Biochemist: The target is bacterial thioredoxin: MKEISDNTFNKEITENNVPVVVDFWAPWCGPCKMITPVMEELDKQYSGKAKFVKVNVDENPTTSQQFRISSIPTIMVFKDGKPVENMVGFRPKSDIEQILNRHI

The starting antibody Fv, with heavy (HC) and light (LC) chains each numbered sequentially, is: VH: QVQLVQSGAEVKKPGSSVKVSCKASGYIFILKGIEWVRQAPGQGLEWMGIIVPSLGRTDYNQRFKGRVTITADESTSTAYMELSSLRSEDTAVYYCARYLKEHGRGLALWGQGTLVTVSS VL: DIVMTQTPLSLSVTPGQPASISCRSSQSFGPAIAALVIHWYLQKPGQSPQLLIYELSKRASGVPDRFSGSGSGTDFTLKISRVEAEDVGVYYCMQDLQQPHTFGQGTKLEIK

The two are predicted to dock like this:
Amino acid sequence: MKEISDNTFNKEITENNVPVVVDFWAPWCGPCKMITPVMEELDKQYSGKAKFVKVNVDENPTTSQQFRISSIPTIMVFKDGKPVENMVGFRPKSDIEQILNRHI
Amino acid sequence: QVQLVQSGAEVKKPGSSVKVSCKASGYIFILKGIEWVRQAPGQGLEWMGIIVPSLGRTDYNQRFKGRVTITADESTSTAYMELSSLRSEDTAVYYCARYLKEHGRGLALWGQGTLVTVSS
Amino acid sequence: DIVMTQTPLSLSVTPGQPASISCRSSQSFGPAIAALVIHWYLQKPGQSPQLLIYELSKRASGVPDRFSGSGSGTDFTLKISRVEAEDVGVYYCMQDLQQPHTFGQGTKLEIK
Repeated sequence: MKEISDNTFNKEITENNVPVVVDFWAPWCGPCKMITPVMEELDKQYSGKAKFVKVNVDENPTTSQQFRISSIPTIMVFKDGKPVENMVGFRPKSDIEQILNRHI
Repeated sequence: QVQLVQSGAEVKKPGSSVKVSCKASGYIFILKGIEWVRQAPGQGLEWMGIIVPSLGRTDYNQRFKGRVTITADESTSTAYMELSSLRSEDTAVYYCARYLKEHGRGLALWGQGTLVTVSS
Repeated sequence: DIVMTQTPLSLSVTPGQPASISCRSSQSFGPAIAALVIHWYLQKPGQSPQLLIYELSKRASGVPDRFSGSGSGTDFTLKISRVEAEDVGVYYCMQDLQQPHTFGQGTKLEIK
């Protein structure tokens, strides 16, 4: 799953024909680690249908502040460059699939 | 190169407080998480808590029940750990540590340690 | 709290011989989770801990390839294929899935 930064975020979100799923995380975040294998599995499962990227909030304060990320994990779905979903906290795979499928 | 440099050894009386500093050099420290770990003489490592300046967040090991306060000073790139109501069992070496990007989630950078001796 | 239990607590090894240190967790980790949250540290005499193995099996910078980490479920192992004099110290396993983050009790390695 591709890690993106403050410098690349806008390009990665806007230059796509499919929804972009953004995982906001940090290395010290336990619940983020529980979601990591789910997100890697979904990245493979939705290949060609959605793009999955992650943003380390500890390393990328500009993006974190722009979207007012104050709790992690947070998973956001972007469509046509605009946020369409915001999932705060741990979520099982089925919840993420259900929400993402609304935008495919 | 990034280093974590801690304040010097301290001798304290029971019931008092100690404040250990941890200064980062080589870049802006305040934007990244710092964890605190202690080691009593001849004992293992005990996690005390973390400060995350980017999120305005501090988490503590409940074992310390409000006796520990972790803070940061952005202008000096320095984190602080204050332990109050000291007891003899708080005699330990106190470390600050953090991850480095190239080492994933592991604590790759450690301060030199600060010995705090609580003598009755 | 997740308890990490190391065995043995002390180990005396002839130089050039292999060594193995076990770490057992009080709760099971799935393979993908273990590969993110299990780390090993070495504390040489009079020094701060240093990262040895991170994310189950990855060697930190400067760590020789004679060190390897593995495991699954509740059982994790650090192996040293050929012990050298510079390997003396105390070895700690660690989990950072749940707060408080917890370490094993340590395994002291000495040269025979």

Structural biologist: Every structure and effect on binding here is a computed estimate, plausible but unmeasured.

Biochemist: In CDR-H1, the backbone of HC Gly33 hydrogen-bonds to target Asp58. Is binding predicted to be tighter or looser after HC G33N?

Structural biologist: Looser, so the starting design remains the current lead. The candidate cannot be placed reliably on the target. Perhaps a side chain here hinders the backbone's close approach to that aspartate.

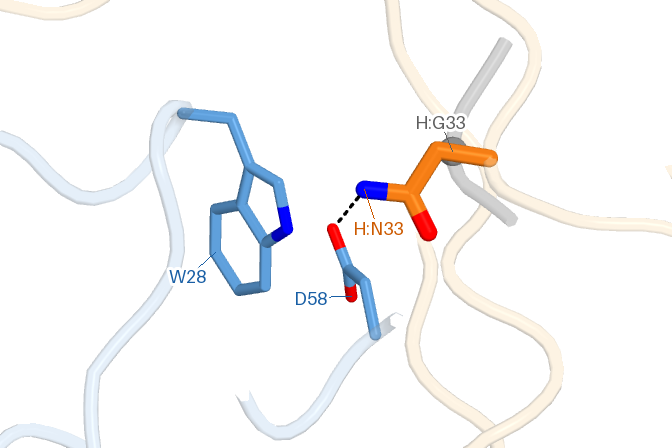
HC G33N, with the old residue in gray, the new in orange, and target Trp28 and Asp58 in blue. In every panel, a dashed line is a polar contact in that particular model; some don't hold up in repeat predictions, and the text doesn't count them.

Biochemist: HC Val52, in CDR-H2, rests against target Trp28. Does HC V52A improve predicted binding, or is it a liability?

Structural biologist: It improves it, and this candidate becomes the current lead. Alanine still meets the tryptophan, and its smaller size may let the loop settle more comfortably around the large ring.

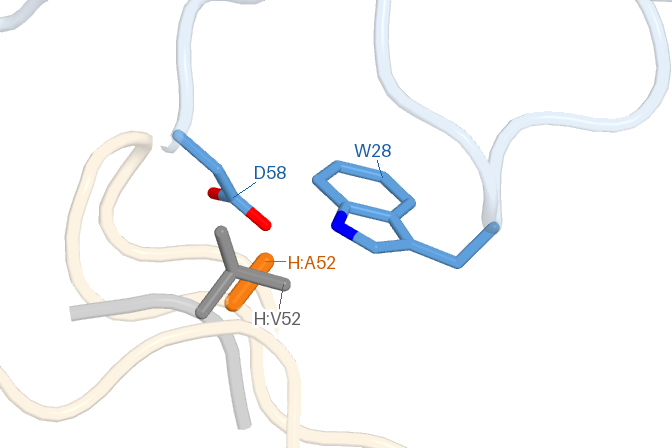
HC V52A beside target Trp28 and Asp58.

Biochemist: LC Val37, in CDR-L1, contacts target Lys33. Relative to the current lead, is LC V37A modelled as a tighter or a looser binder?

Structural biologist: Tighter, and the change is carried forward. The lysine contact persists, so the gain may come from easing crowding beside that long side chain.

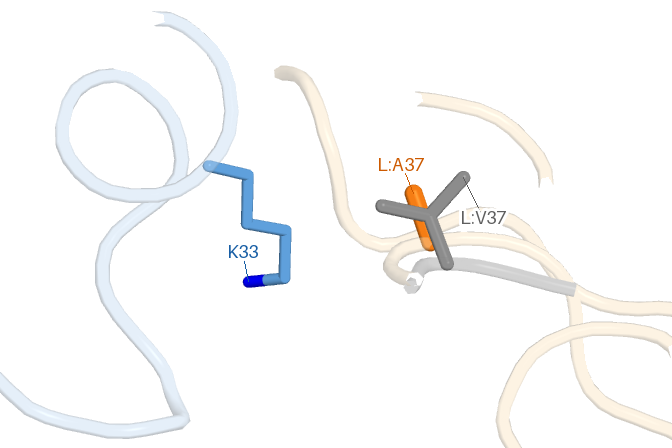
LC V37A beside target Lys33.

Biochemist: LC Leu97, in CDR-L3, now only grazes target Gly30, Pro31, Lys33 and Met34. Is LC L97S expected to weaken or strengthen the grip?

Structural biologist: It weakens the predicted grip greatly, so leucine stays. Serine brushes the first three but misses the methionine. Elsewhere, HC Leu55 loses contact with target Ser70, and HC Arg105 moves away from target Lys54. Such light contacts hardly explain so large a loss, though leucine may help seat the loops.

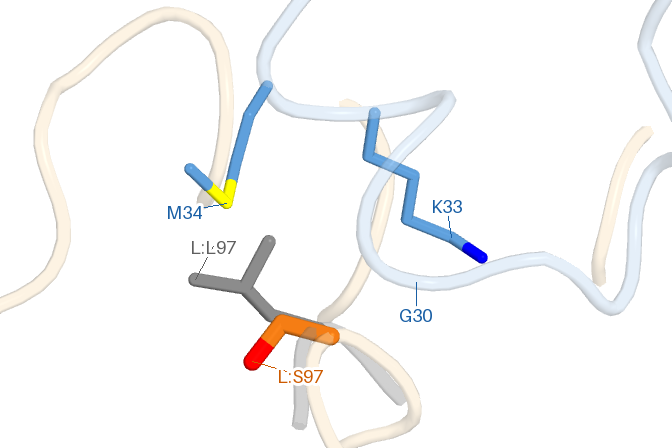
LC L97S with target Gly30, Lys33 and Met34.

Biochemist: HC Lys32, in CDR-H1, lies against target Asp58 and Glu59, forming a salt bridge with the latter. Judge HC K32R: does predicted binding drop?

Structural biologist: No, it holds steady, and lysine is retained. Arginine preserves those contacts and adds a hydrogen bond to the backbone of target Asp58. The positive charge they share is probably what matters at this acidic patch.

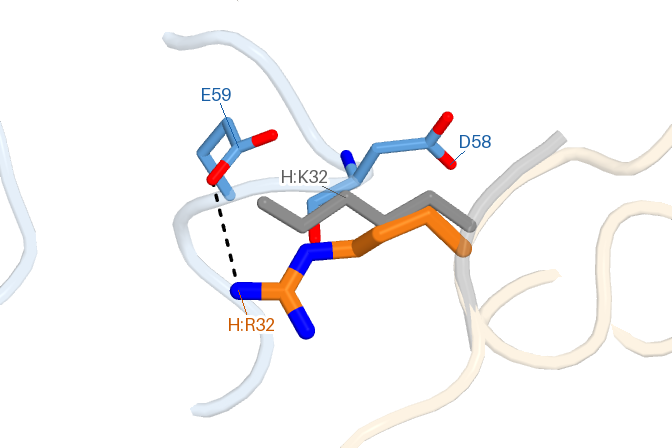
HC K32R with target Asp58 and Glu59.

Biochemist: Back to LC Leu97 and its light touch on target Gly30, Pro31, Lys33 and Met34. Good or bad for modelled binding: LC L97W?

Structural biologist: Very bad, and the current lead stands. No dependable bound arrangement emerges. With serine also faring poorly, the position may need a medium-sized hydrophobic side chain.

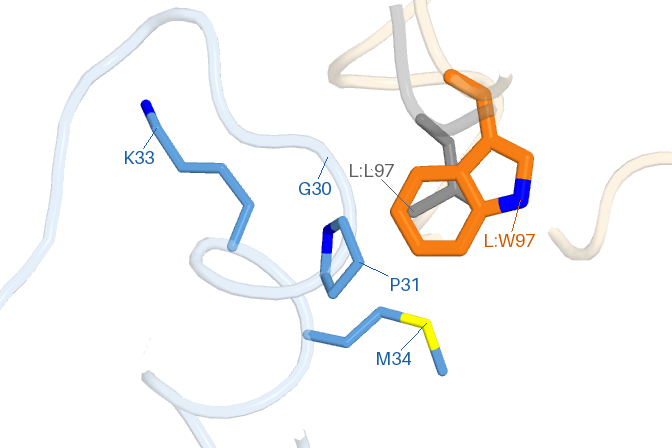
LC L97W with target Gly30, Pro31, Lys33 and Met34.

Biochemist: LC Leu36, in CDR-L1, sits against target Lys33 and Thr36. Tighter or looser predicted binding after LC L36I?

Structural biologist: Looser, so leucine remains. Isoleucine reaches the same residues, leaving the loss unexplained by contacts alone. Branching next to the backbone may suit this loop less well.

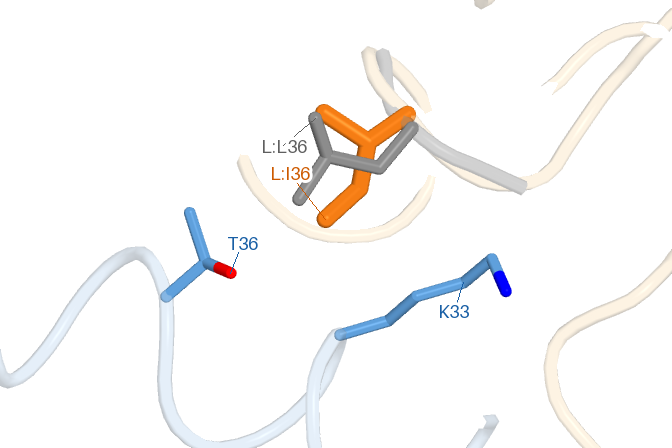
LC L36I beside target Lys33 and Thr36.

Biochemist: HC Leu55, in CDR-H2, nestles among target Trp28, Val57, Ile69, Ser70 and Ile72. Does HC L55W improve computed binding, or is it a liability?

Structural biologist: It's a serious liability, and is set aside. Tryptophan keeps those neighbours and adds target Ser71, but HC Tyr99 loses its contact with target Trp28. The bulky ring probably fits this largely hydrophobic patch only by disturbing nearby packing.

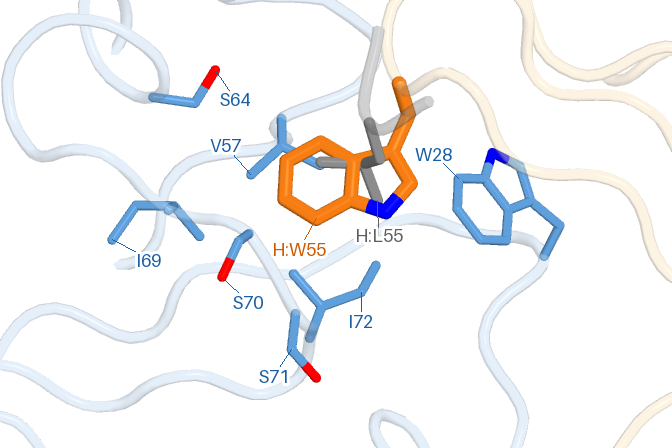
HC L55W with target Trp28, Val57, Ile69, Ser70, Ser71 and Ile72.

Biochemist: Consider LC Leu36 again, against target Lys33 and Thr36. Compared with the current lead, is LC L36P predicted to bind more tightly or more loosely?

Structural biologist: Far more loosely, so the lead is unchanged. There is no trustworthy placement from which to read contacts. Proline restricts the backbone and lacks leucine's reach, either of which could spoil the fit.

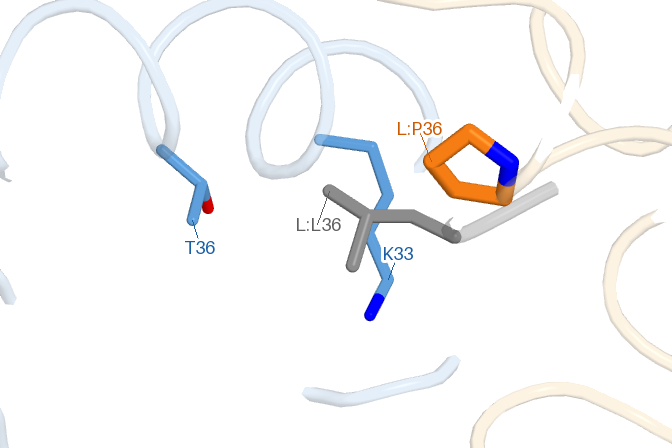
LC L36P beside target Lys33 and Thr36.

Biochemist: LC His101, in CDR-L3, just brushes target Trp28. Does LC H101M weaken or strengthen the modelled grip?

Structural biologist: It weakens it sharply, and histidine stays. Methionine lies more fully against the tryptophan, but HC Leu55 parts from target Ser70, and HC Arg105 from target Lys54. Those shifts hint that the Fv sits differently, although they don't clearly account for the size of the loss.

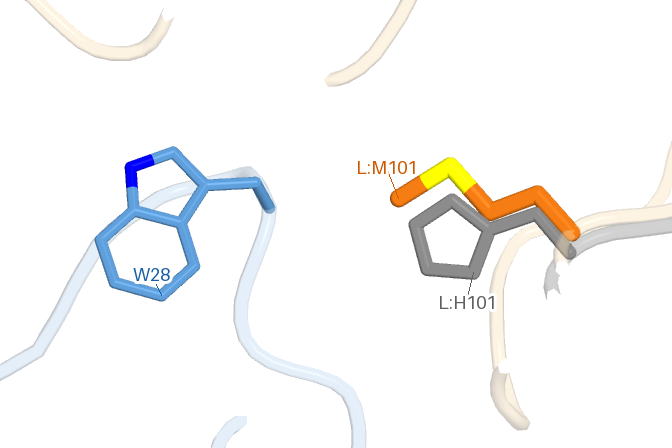
LC H101M beside target Trp28.

Biochemist: LC Asp96, in CDR-L3, engages target Lys33 through both a backbone hydrogen bond and a salt bridge. Judge LC D96N: does predicted binding drop?

Structural biologist: No, it climbs, making this candidate the current lead. Asparagine keeps the backbone hydrogen bond and gives up the salt bridge. Stripping water from a charged group can cost more than an ion pair repays, which may favor the neutral amide here.

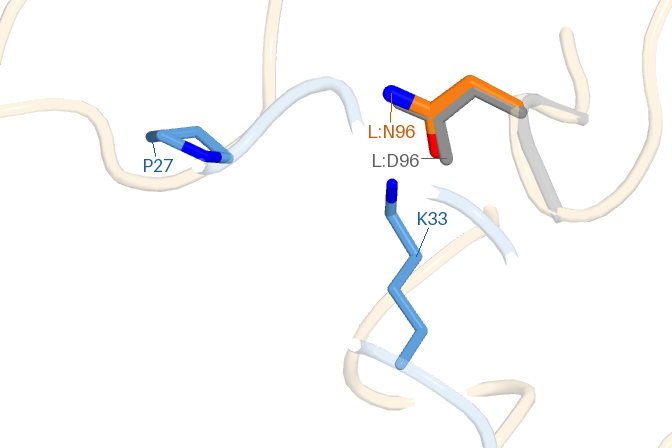
LC D96N with target Pro27 and Lys33.

Biochemist: HC Arg98, in CDR-H3, has only marginal contact with target Glu59. Good or bad for expected binding: HC R98G?

Structural biologist: Neither, so arginine is kept. Glycine has no consistent contact with the target. HC Tyr99 loses its packing against target Asp58 and its hydrogen bonds to that residue and Glu59, while HC Arg105 settles against target Trp25 and LC Leu97 against target Gly30. The gains and losses may cancel.

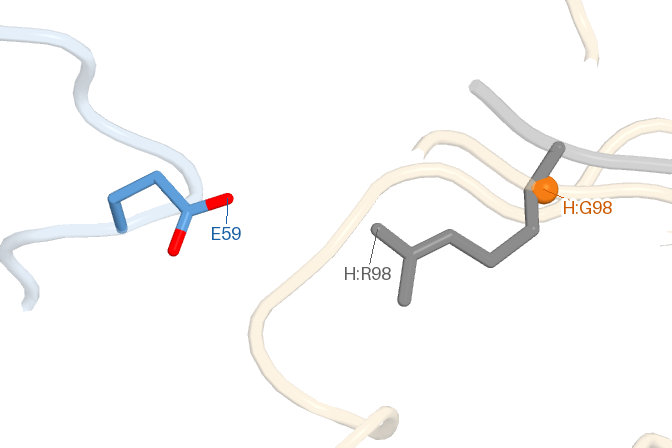
HC R98G beside target Glu59.

Biochemist: Return to HC Leu55, among target Trp28, Val57, Ile69, Ser70 and Ile72. Is modelled binding tighter or looser after HC L55V?

Structural biologist: Neither, really, and the lead keeps leucine. Valine loses both isoleucines but holds the other contacts, while HC Ser54 comes to rest against target Asp58. This patch seems to tolerate a smaller aliphatic group much better than a bulky ring.

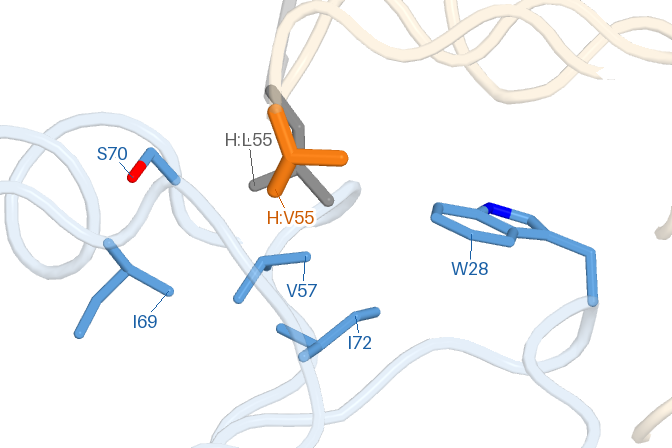
HC L55V with target Trp28, Val57, Ile69, Ser70 and Ile72.

Biochemist: LC His101 still only skims target Trp28. Does LC H101Y improve predicted binding, or is it a liability?

Structural biologist: Neither; it's neutral and isn't adopted. Tyrosine hydrogen-bonds to the backbone of target Trp28 and Gly30, while LC Ile33 loses contact with target Pro37. Given the methionine result, a ring with a polar group may be what suits this position.

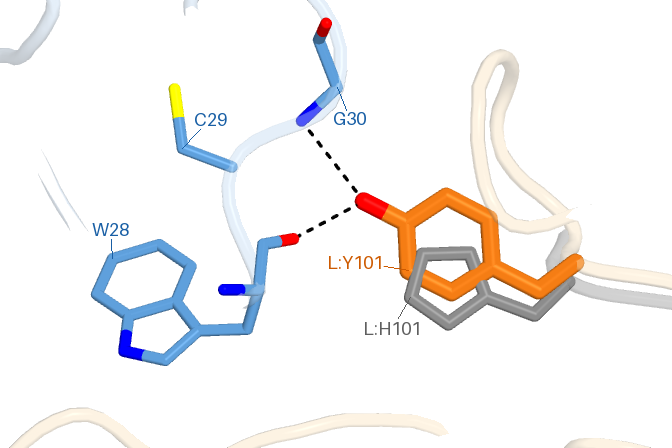
LC H101Y with target Trp28, Cys29 and Gly30.

Biochemist: HC Arg105, in CDR-H3, lies against target Pro27 and Lys33, near the like charge of target Lys54. Relative to the current lead, is HC R105F a tighter or a looser binder in the prediction?

Structural biologist: Much looser, so arginine stays. Phenylalanine keeps both packing contacts and adds target Trp25, while LC Ile33 comes away from target Pro37. The contacts offer no clear explanation, but arginine's flexibility or polarity may matter more than any repulsion.

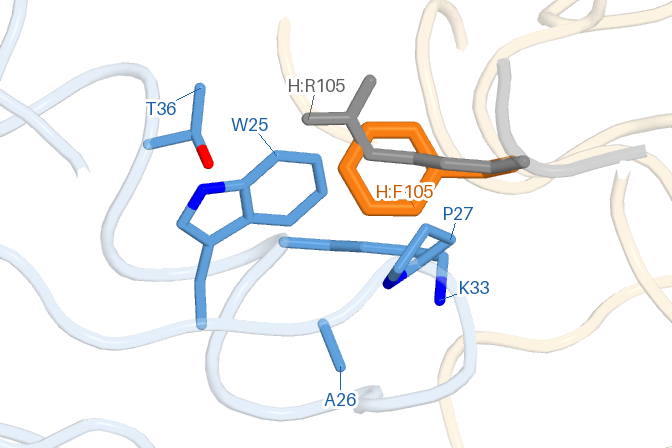
HC R105F with target Trp25, Pro27, Lys33 and Thr36.

Biochemist: Which candidate ranks highest overall?

Structural biologist: The one carrying HC V52A + LC V37A + LC D96N. It is predicted to bind far better than the start, with a confidently modelled interface: VH: QVQLVQSGAEVKKPGSSVKVSCKASGYIFILKGIEWVRQAPGQGLEWMGIIAPSLGRTDYNQRFKGRVTITADESTSTAYMELSSLRSEDTAVYYCARYLKEHGRGLALWGQGTLVTVSS VL: DIVMTQTPLSLSVTPGQPASISCRSSQSFGPAIAALAIHWYLQKPGQSPQLLIYELSKRASGVPDRFSGSGSGTDFTLKISRVEAEDVGVYYCMQNLQQPHTFGQGTKLEIK

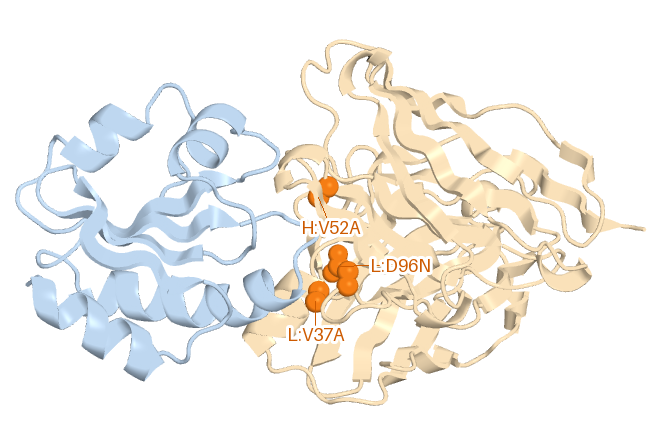
The whole final complex, with the target pale blue, the binder pale orange, and the side chains from HC V52A + LC V37A + LC D96N as orange spheres.

Biochemist: What does this target want from a binder?

Structural biologist: The predictions favor compact aliphatic groups around target Trp28: HC Ile50, a small HC Ala52, and leucine or valine at HC 55, with the ring of HC Tyr99 alongside. At target Asp58 and Glu59, they favor lysine or arginine at HC 32, glycine at HC 33, and hydrogen bonds from HC Ser54 and Tyr99, although the tyrosine's bonds appear exchangeable for other contacts.

Around target Lys33, the preferred residues are LC Leu36, a small LC Ala37, a neutral LC Asn96 and HC Arg105, while LC Ala32 and Ile33 cover target Pro37. Even lightly touching positions are selective, with leucine preferred at LC 97 and histidine or tyrosine at LC 101.

The predictions argue against large rings at HC 55, HC 105 and LC 97, asparagine at HC 33, serine at LC 97, methionine at LC 101, and isoleucine or proline at LC 36. Overall, they favor trimming crowded-looking spots and neutralizing LC 96 over adding bulk to reach more of the target.